# Binder substitutions at a helix and loop of an E2 enzyme

A phenylalanine on a helix, just past a proline-rich loop, was the landmark of this site on the target, an N-terminal E2 ubiquitin-conjugating enzyme. The starting design was a helical minibinder of 70 residues.

Target sequence: MAGLSPSERRLQKELMSLMKEPPPGVEVDFDLAEQNLLHWIINMEGAAGTLYEGERFQLQFKFSNKYPFDSPEVTFVGNNIPVHPHIYSNGHICLSILTDDWSPALSVQSVCLSIVSMLSSCKEKQRPPDNAFYVKTCNKNPKKTKWWYHDDSV

Starting binder: LSHLSLDEAIDRAERGGLSRQEYHLVFKRGLEASPKPWEISREAERILVESTESEEETFQAVIRVLRKYQ

All structures and effects on binding described here were computed, and none was measured. Each design was made from the best one so far, the template, and compared with it. Every substitution was in the binder, and residues numbered above 70 belong to the target.

## The contacts around target Phe133 and its preceding loop

With p.Phe27Leu, predicted binding was reduced. Phe27, on binder helix 2, had rested against target Asp130 and Phe133, whereas leucine reached only Phe133. Binder His24 also lost its contact with Thr137. The broad ring probably covered this surface better than a smaller side chain could, and the template kept it.

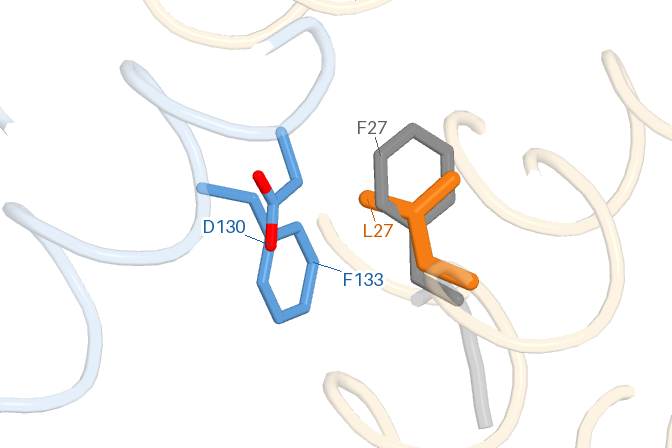
Binder p.Phe27Leu beside Asp130 and Phe133, with the old side chain in gray, the new one in orange and target residues in blue. Throughout, dashed lines are the polar contacts of just the one model drawn; some don't hold up in repeat predictions, and the text doesn't count them.

Combining p.Leu25Tyr and p.Leu48Asn sent computed binding down sharply, leaving no reliable docking arrangement. Leu25 had made no consistent target contact, but Leu48, on helix 3, had lain against Ala132, Phe133 and Lys136. A polar amide on that largely nonpolar patch was the likelier cause, although the pair did not separate the two effects.

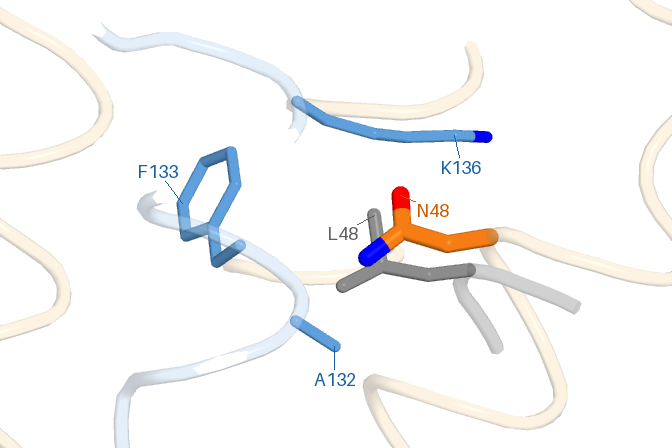
Binder p.Leu48Asn with target Ala132, Phe133 and Lys136.

The design carrying p.Leu48Asp and p.Phe59Asp was predicted to destabilize the complex severely, and the binder could not be placed with confidence. Both original side chains had touched target Phe133, with Phe59 on helix 4 also reaching Thr137. Burying carboxylates is costly because they must shed water, which could explain trouble at either position.

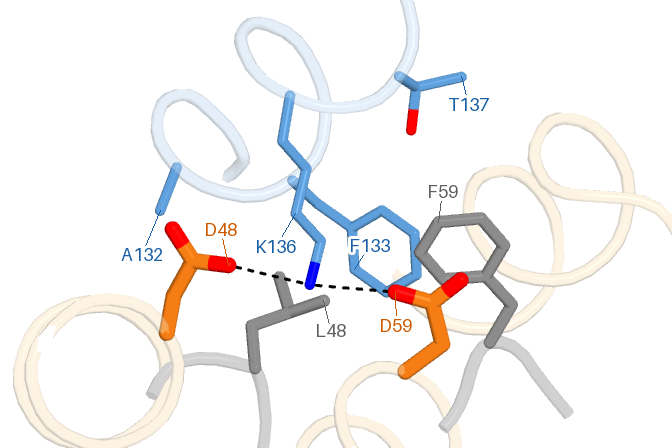
Binder p.Leu48Asp and p.Phe59Asp with target Ala132, Phe133, Lys136 and Thr137.

Predicted binding fell steeply with p.Leu31Phe. Leu31, on helix 2, had fitted against Pro129 and Asp130 in the target loop, and with phenylalanine there was no dependable model of the complex. The side chain remained hydrophobic, so the problem was probably a rigid ring too bulky for the space.

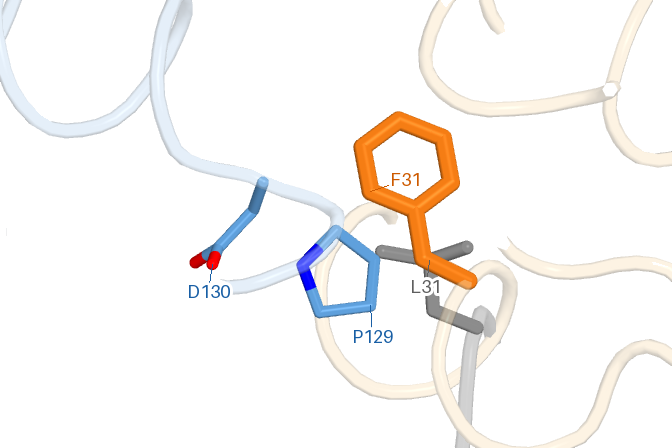
Binder p.Leu31Phe with target Pro129 and Asp130.

The substitution p.Phe59Leu was predicted to impair binding. Leucine still touched target Phe133 and Thr137, as phenylalanine had, but the binder shifted and its His24 lost contact with Thr137. Reaching the same neighbours was evidently not enough, and the ring may have helped set how the binder sat on the target helix.

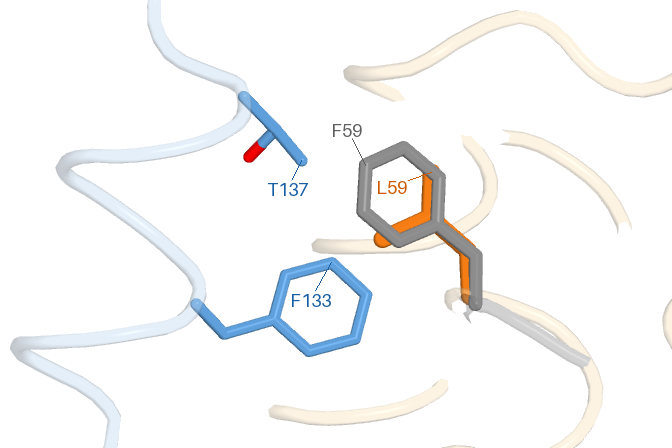
Binder p.Phe59Leu with target Phe133 and Thr137.

## The binder's N-terminal loop

After p.His3Arg, predicted binding was essentially unchanged. Neither histidine nor arginine made a lasting target contact from this loop, so the added charge had no obvious partner. The modelled binder moved, but the starting design remained the template.

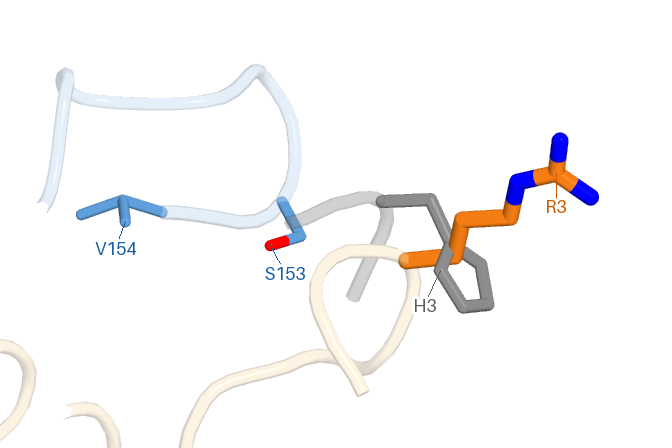
Binder p.His3Arg with target Ser153 and Val154.

## Binder helices 2, 3 and 4 across the target face

Computed binding went down with p.Phe27Val. Like leucine before it, valine kept the contact with target Phe133 and gave up the one with Asp130. Binder His24 again parted from Thr137, and this time the binder also shifted. Both replacements suggested that position 27 needed the reach of a ring as well as hydrophobicity.

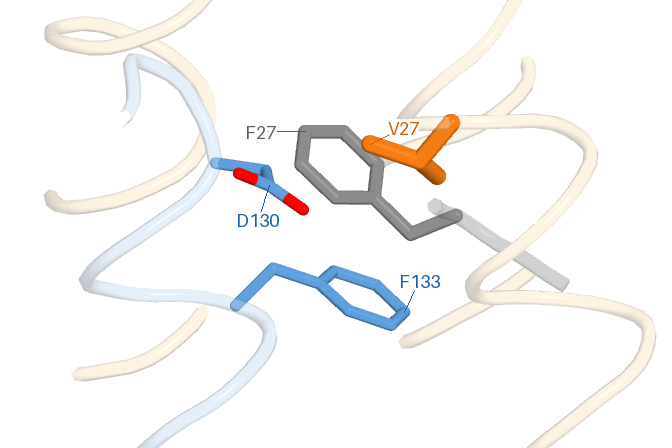
Binder p.Phe27Val with target Asp130 and Phe133.

On its own, p.Leu48Arg was predicted to destabilize the complex greatly. Leucine's fit against target Ala132, Phe133 and Lys136 gave way to an uncertain placement of the whole binder. Arginine is long and charged, and it probably suited neither the nonpolar patch nor the positive lysine beside it. This design showed that changing position 48 alone could disrupt the modelled interface.

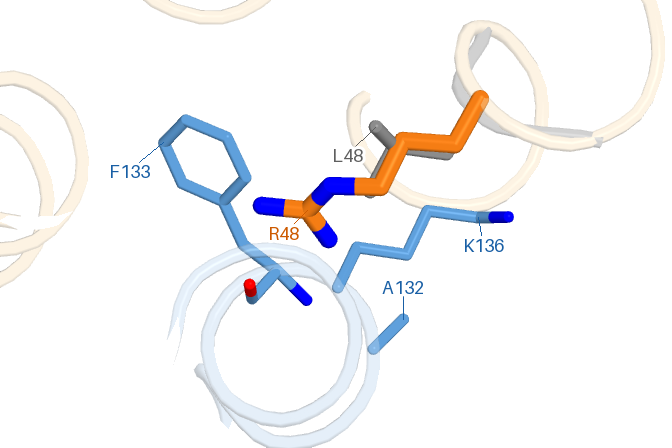
Binder p.Leu48Arg, laid onto the template's pose, with target Ala132, Phe133 and Lys136.

When p.Lys28Leu accompanied p.Leu48Arg, predicted binding was again far below the template's, with no trustworthy docking. Binder Lys28 had formed a hydrogen bond to target Tyr88, which a leucine side chain cannot do. Since Arg48 alone had been so damaging, this design said little about what that bond was worth.

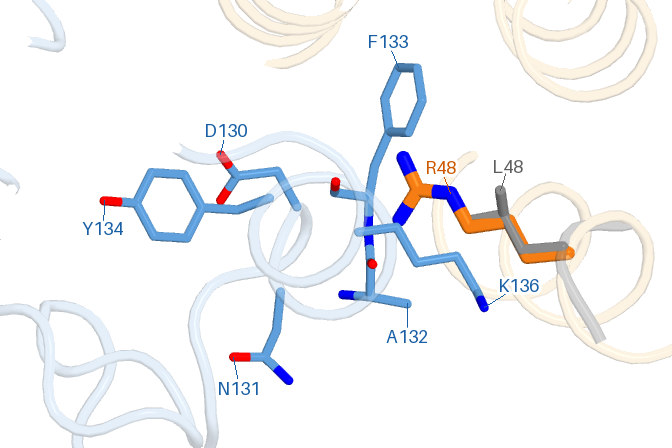
Binder p.Leu48Arg, laid onto the template's pose, with target residues including Ala132, Phe133 and Lys136.

Together, p.Leu25Val and p.Phe59Met were predicted to impair binding heavily, and no convincing complex emerged. Flexible methionine replaced the flat ring that had met target Phe133 and Thr137. Leu25 had no regular target partner, but valine is less favorable in helices and might have affected the binder's own structure. Either substitution could have contributed.

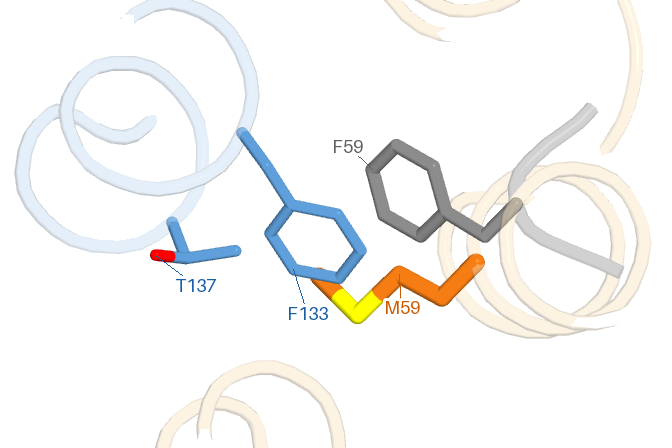
Binder p.Phe59Met with target Phe133 and Thr137.

A large drop in computed binding followed p.Leu31Tyr with p.Ile63Leu, and the binder's position became uncertain. Leu31 had sat against target Pro129 and Asp130, while Ile63 on helix 4 had only grazed Phe133. The result echoed phenylalanine at position 31 and fitted the idea of crowding at the loop, though a role for Leu63 was not excluded.

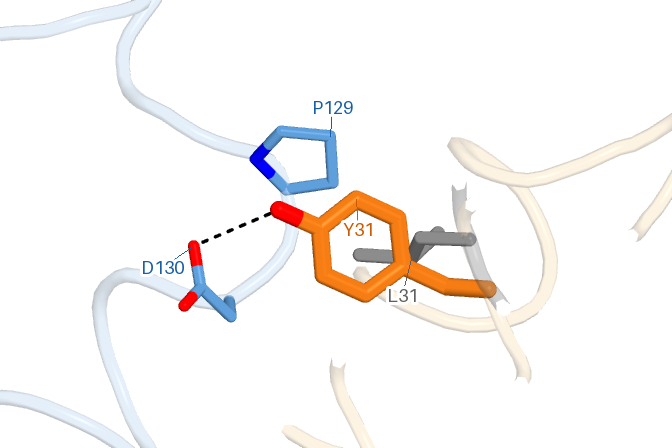
Binder p.Leu31Tyr with target Pro129 and Asp130.

For p.Pro37Asn plus p.Leu48Tyr, predicted binding was greatly reduced and no docked arrangement was credible. Binder Pro37 had merely brushed target Pro129, although losing a proline could alter the local shape of helix 3. Tyrosine may also have been too large for Leu48's place against Ala132, Phe133 and Lys136. The two effects could not be separated.

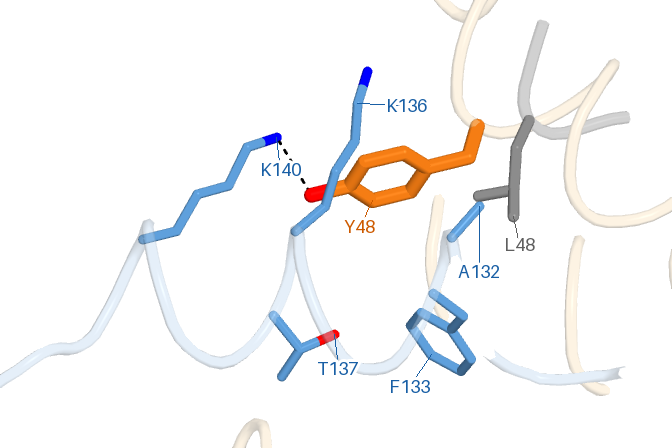
Binder p.Leu48Tyr with target Ala132, Phe133, Lys136, Thr137 and Lys140.

The single substitution p.His24Val made computed binding plunge. From helix 2, His24 had hydrogen-bonded to target Asp130 while lying against Phe133, Tyr134, Thr137 and Trp148. With valine, the complex could not be modelled reliably. Histidine offers a flat face for packing and nitrogens for hydrogen bonding, and valine presumably fell short in both roles.

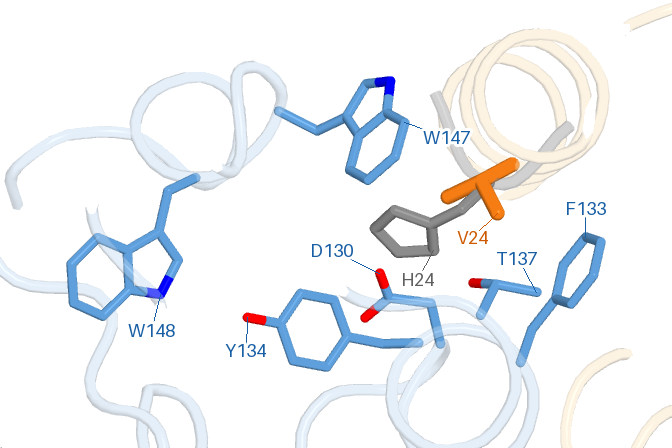
Binder p.His24Val with target Asp130, Phe133, Tyr134, Thr137, Trp147 and Trp148.

Pairing p.Arg20Tyr with p.Leu48Asn was predicted to destabilize the complex drastically, leaving its geometry unresolved. Binder Arg20 had leaned on target Thr137, and Leu48 on the patch around Phe133. Asn48 had now appeared in two such designs with different partners, which strengthened the suspicion against it without isolating it.

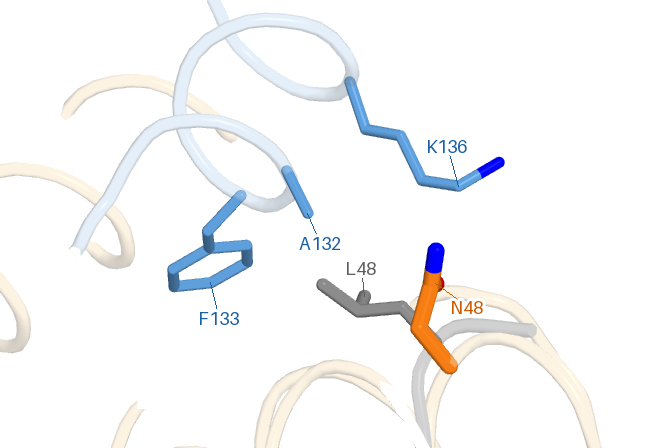
Binder p.Leu48Asn, laid onto the template's pose, with target Ala132, Phe133 and Lys136.

## Binder helix 4 and its surroundings

With p.Val62Ala, predicted binding was improved. Alanine retained valine's contact with target Phe133, and neighbouring binder Ile63, previously marginal, now packed against that ring too. The smaller side chain probably let helix 4 settle more snugly, and alanine's preference for helices may have helped. This design became the template.

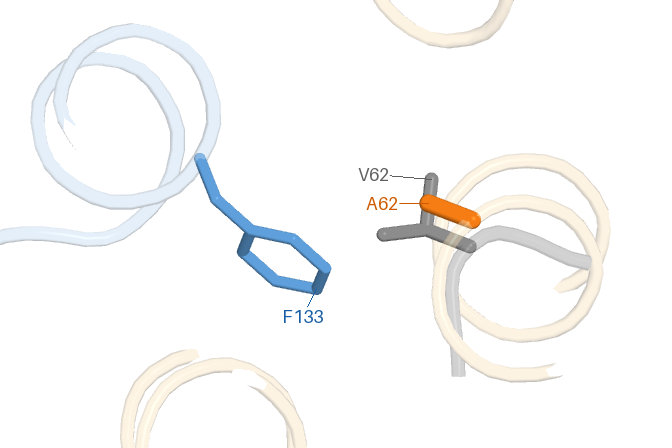
Binder p.Val62Ala with target Phe133.

Introducing p.Glu32Asp and p.Ala62Leu drove computed binding far down, with no secure placement of the binder. Glu32 had lacked a persistent target contact, whereas Ala62 had directly faced Phe133. Leucine is bulkier than the original valine and plausibly crowded the ring, though aspartate's poorer fit in helices could also have mattered.

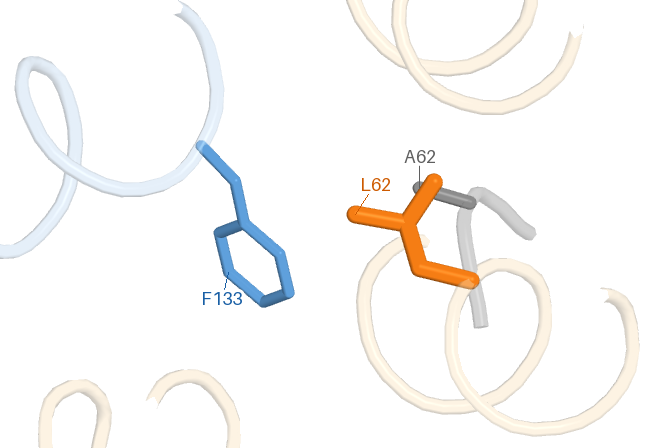
Binder p.Ala62Leu with target Phe133.

The combination of p.Gln21Arg and p.Ile63Gln was predicted to impair binding. In the template, binder Gln21 had only skimmed target Thr137, and arginine there made a salt bridge with Asp151. Meanwhile, Gln63 kept only a faint version of isoleucine's contact with Phe133, and the binder shifted. Lost nonpolar packing may have outweighed the new charge pair, but neither substitution was tested alone.

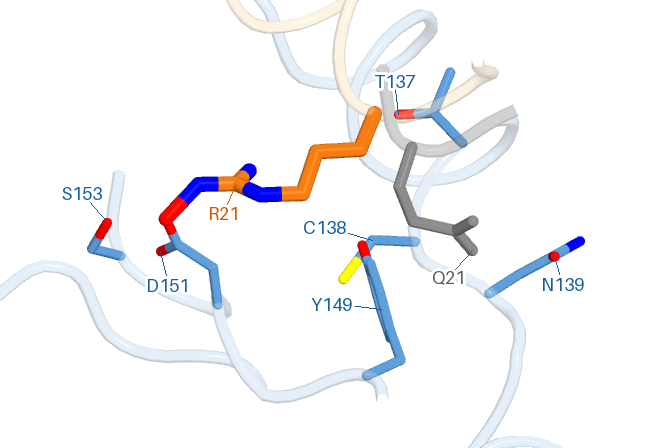
Binder p.Gln21Arg with target residues including Thr137 and Asp151.

Predicted binding was much reduced by p.Phe59Leu together with p.Ala62Leu, and the docking became unreliable. Both binder positions had touched target Phe133, and Phe59 had also met Thr137. Leu59 alone had done less harm in the earlier template, so the result was consistent with added crowding from Leu62.

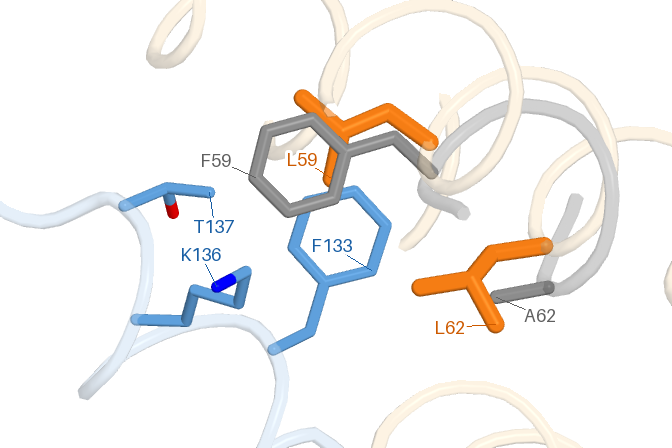
Binder p.Phe59Leu and p.Ala62Leu with target Phe133, Lys136 and Thr137.

## The two ends of binder helix 2

Computed binding went up with p.Arg20Pro and p.Leu31Val. Proline kept arginine's contact with target Thr137, while valine held on to Pro129 but no longer touched Asp130. Binder His24 and Lys28 gained packing against Asp130, and Glu32 came close to it, an unfavorable meeting of negative charges. Proline is often tolerated at the start of a helix, and the shorter valine may have let helix 2 approach the loop. Neither could be credited alone, and both were carried forward.

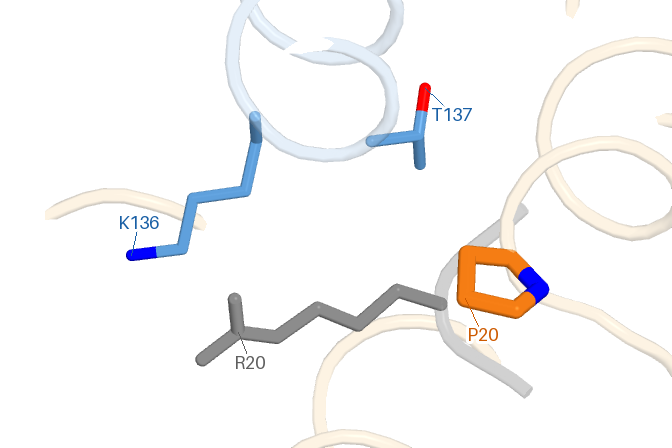
Binder p.Arg20Pro with target Lys136 and Thr137.

## The whole interface

The best design overall carried p.Arg20Pro, p.Leu31Val and p.Val62Ala. Its predicted binding was greatly improved over the start, and its interface was modelled with confidence.

Final binder: LSHLSLDEAIDRAERGGLSPQEYHLVFKRGVEASPKPWEISREAERILVESTESEEETFQAAIRVLRKYQ

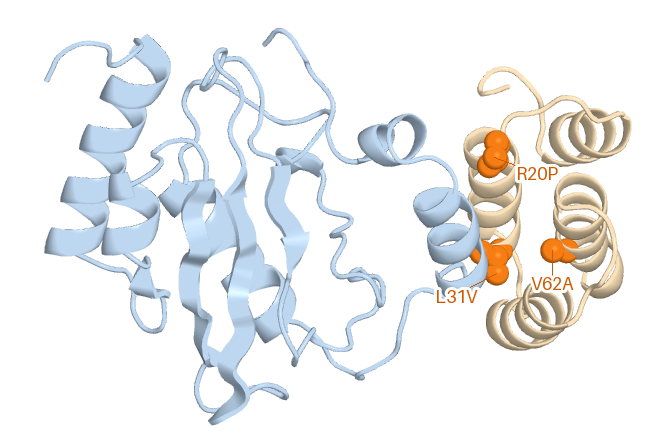
The whole final complex, with the target in pale blue, the binder in pale orange and side chains that differ from the start as orange spheres.

The predictions favored a close, mostly nonpolar enclosure of target Phe133 by binder Tyr23, His24, Phe27, Leu48, Phe59, Ala62 and Ile63. Phenylalanine was preferred at 27 and 59, leucine at 48 and small alanine at 62. Hydrophobic isoleucine seemed suited to 63, on less direct evidence.

At the target loop, they favored His24 hydrogen-bonding to Asp130 and a compact aliphatic residue at 31 against Pro129. Binder Trp38 lay across Gln126, Pro128 and Pro129, while Ser41 hydrogen-bonded to the Pro129 backbone. Binder Lys28 bonded to Tyr88 and formed a salt bridge with Asp130. Along the target helix, binder Pro20 and Gln21 met Thr137, and Glu55 paired with Lys140. These supporting contacts appeared in the final model, but their individual worth was not established.

The changes to avoid, according to the predictions, were aromatic bulk at 31, smaller aliphatic replacements for Phe27 or Phe59, valine at 24 and arginine at 48. Paired substitutions also argued, less firmly, against aspartate, asparagine or tyrosine at 48, leucine at 62 and glutamine at 63.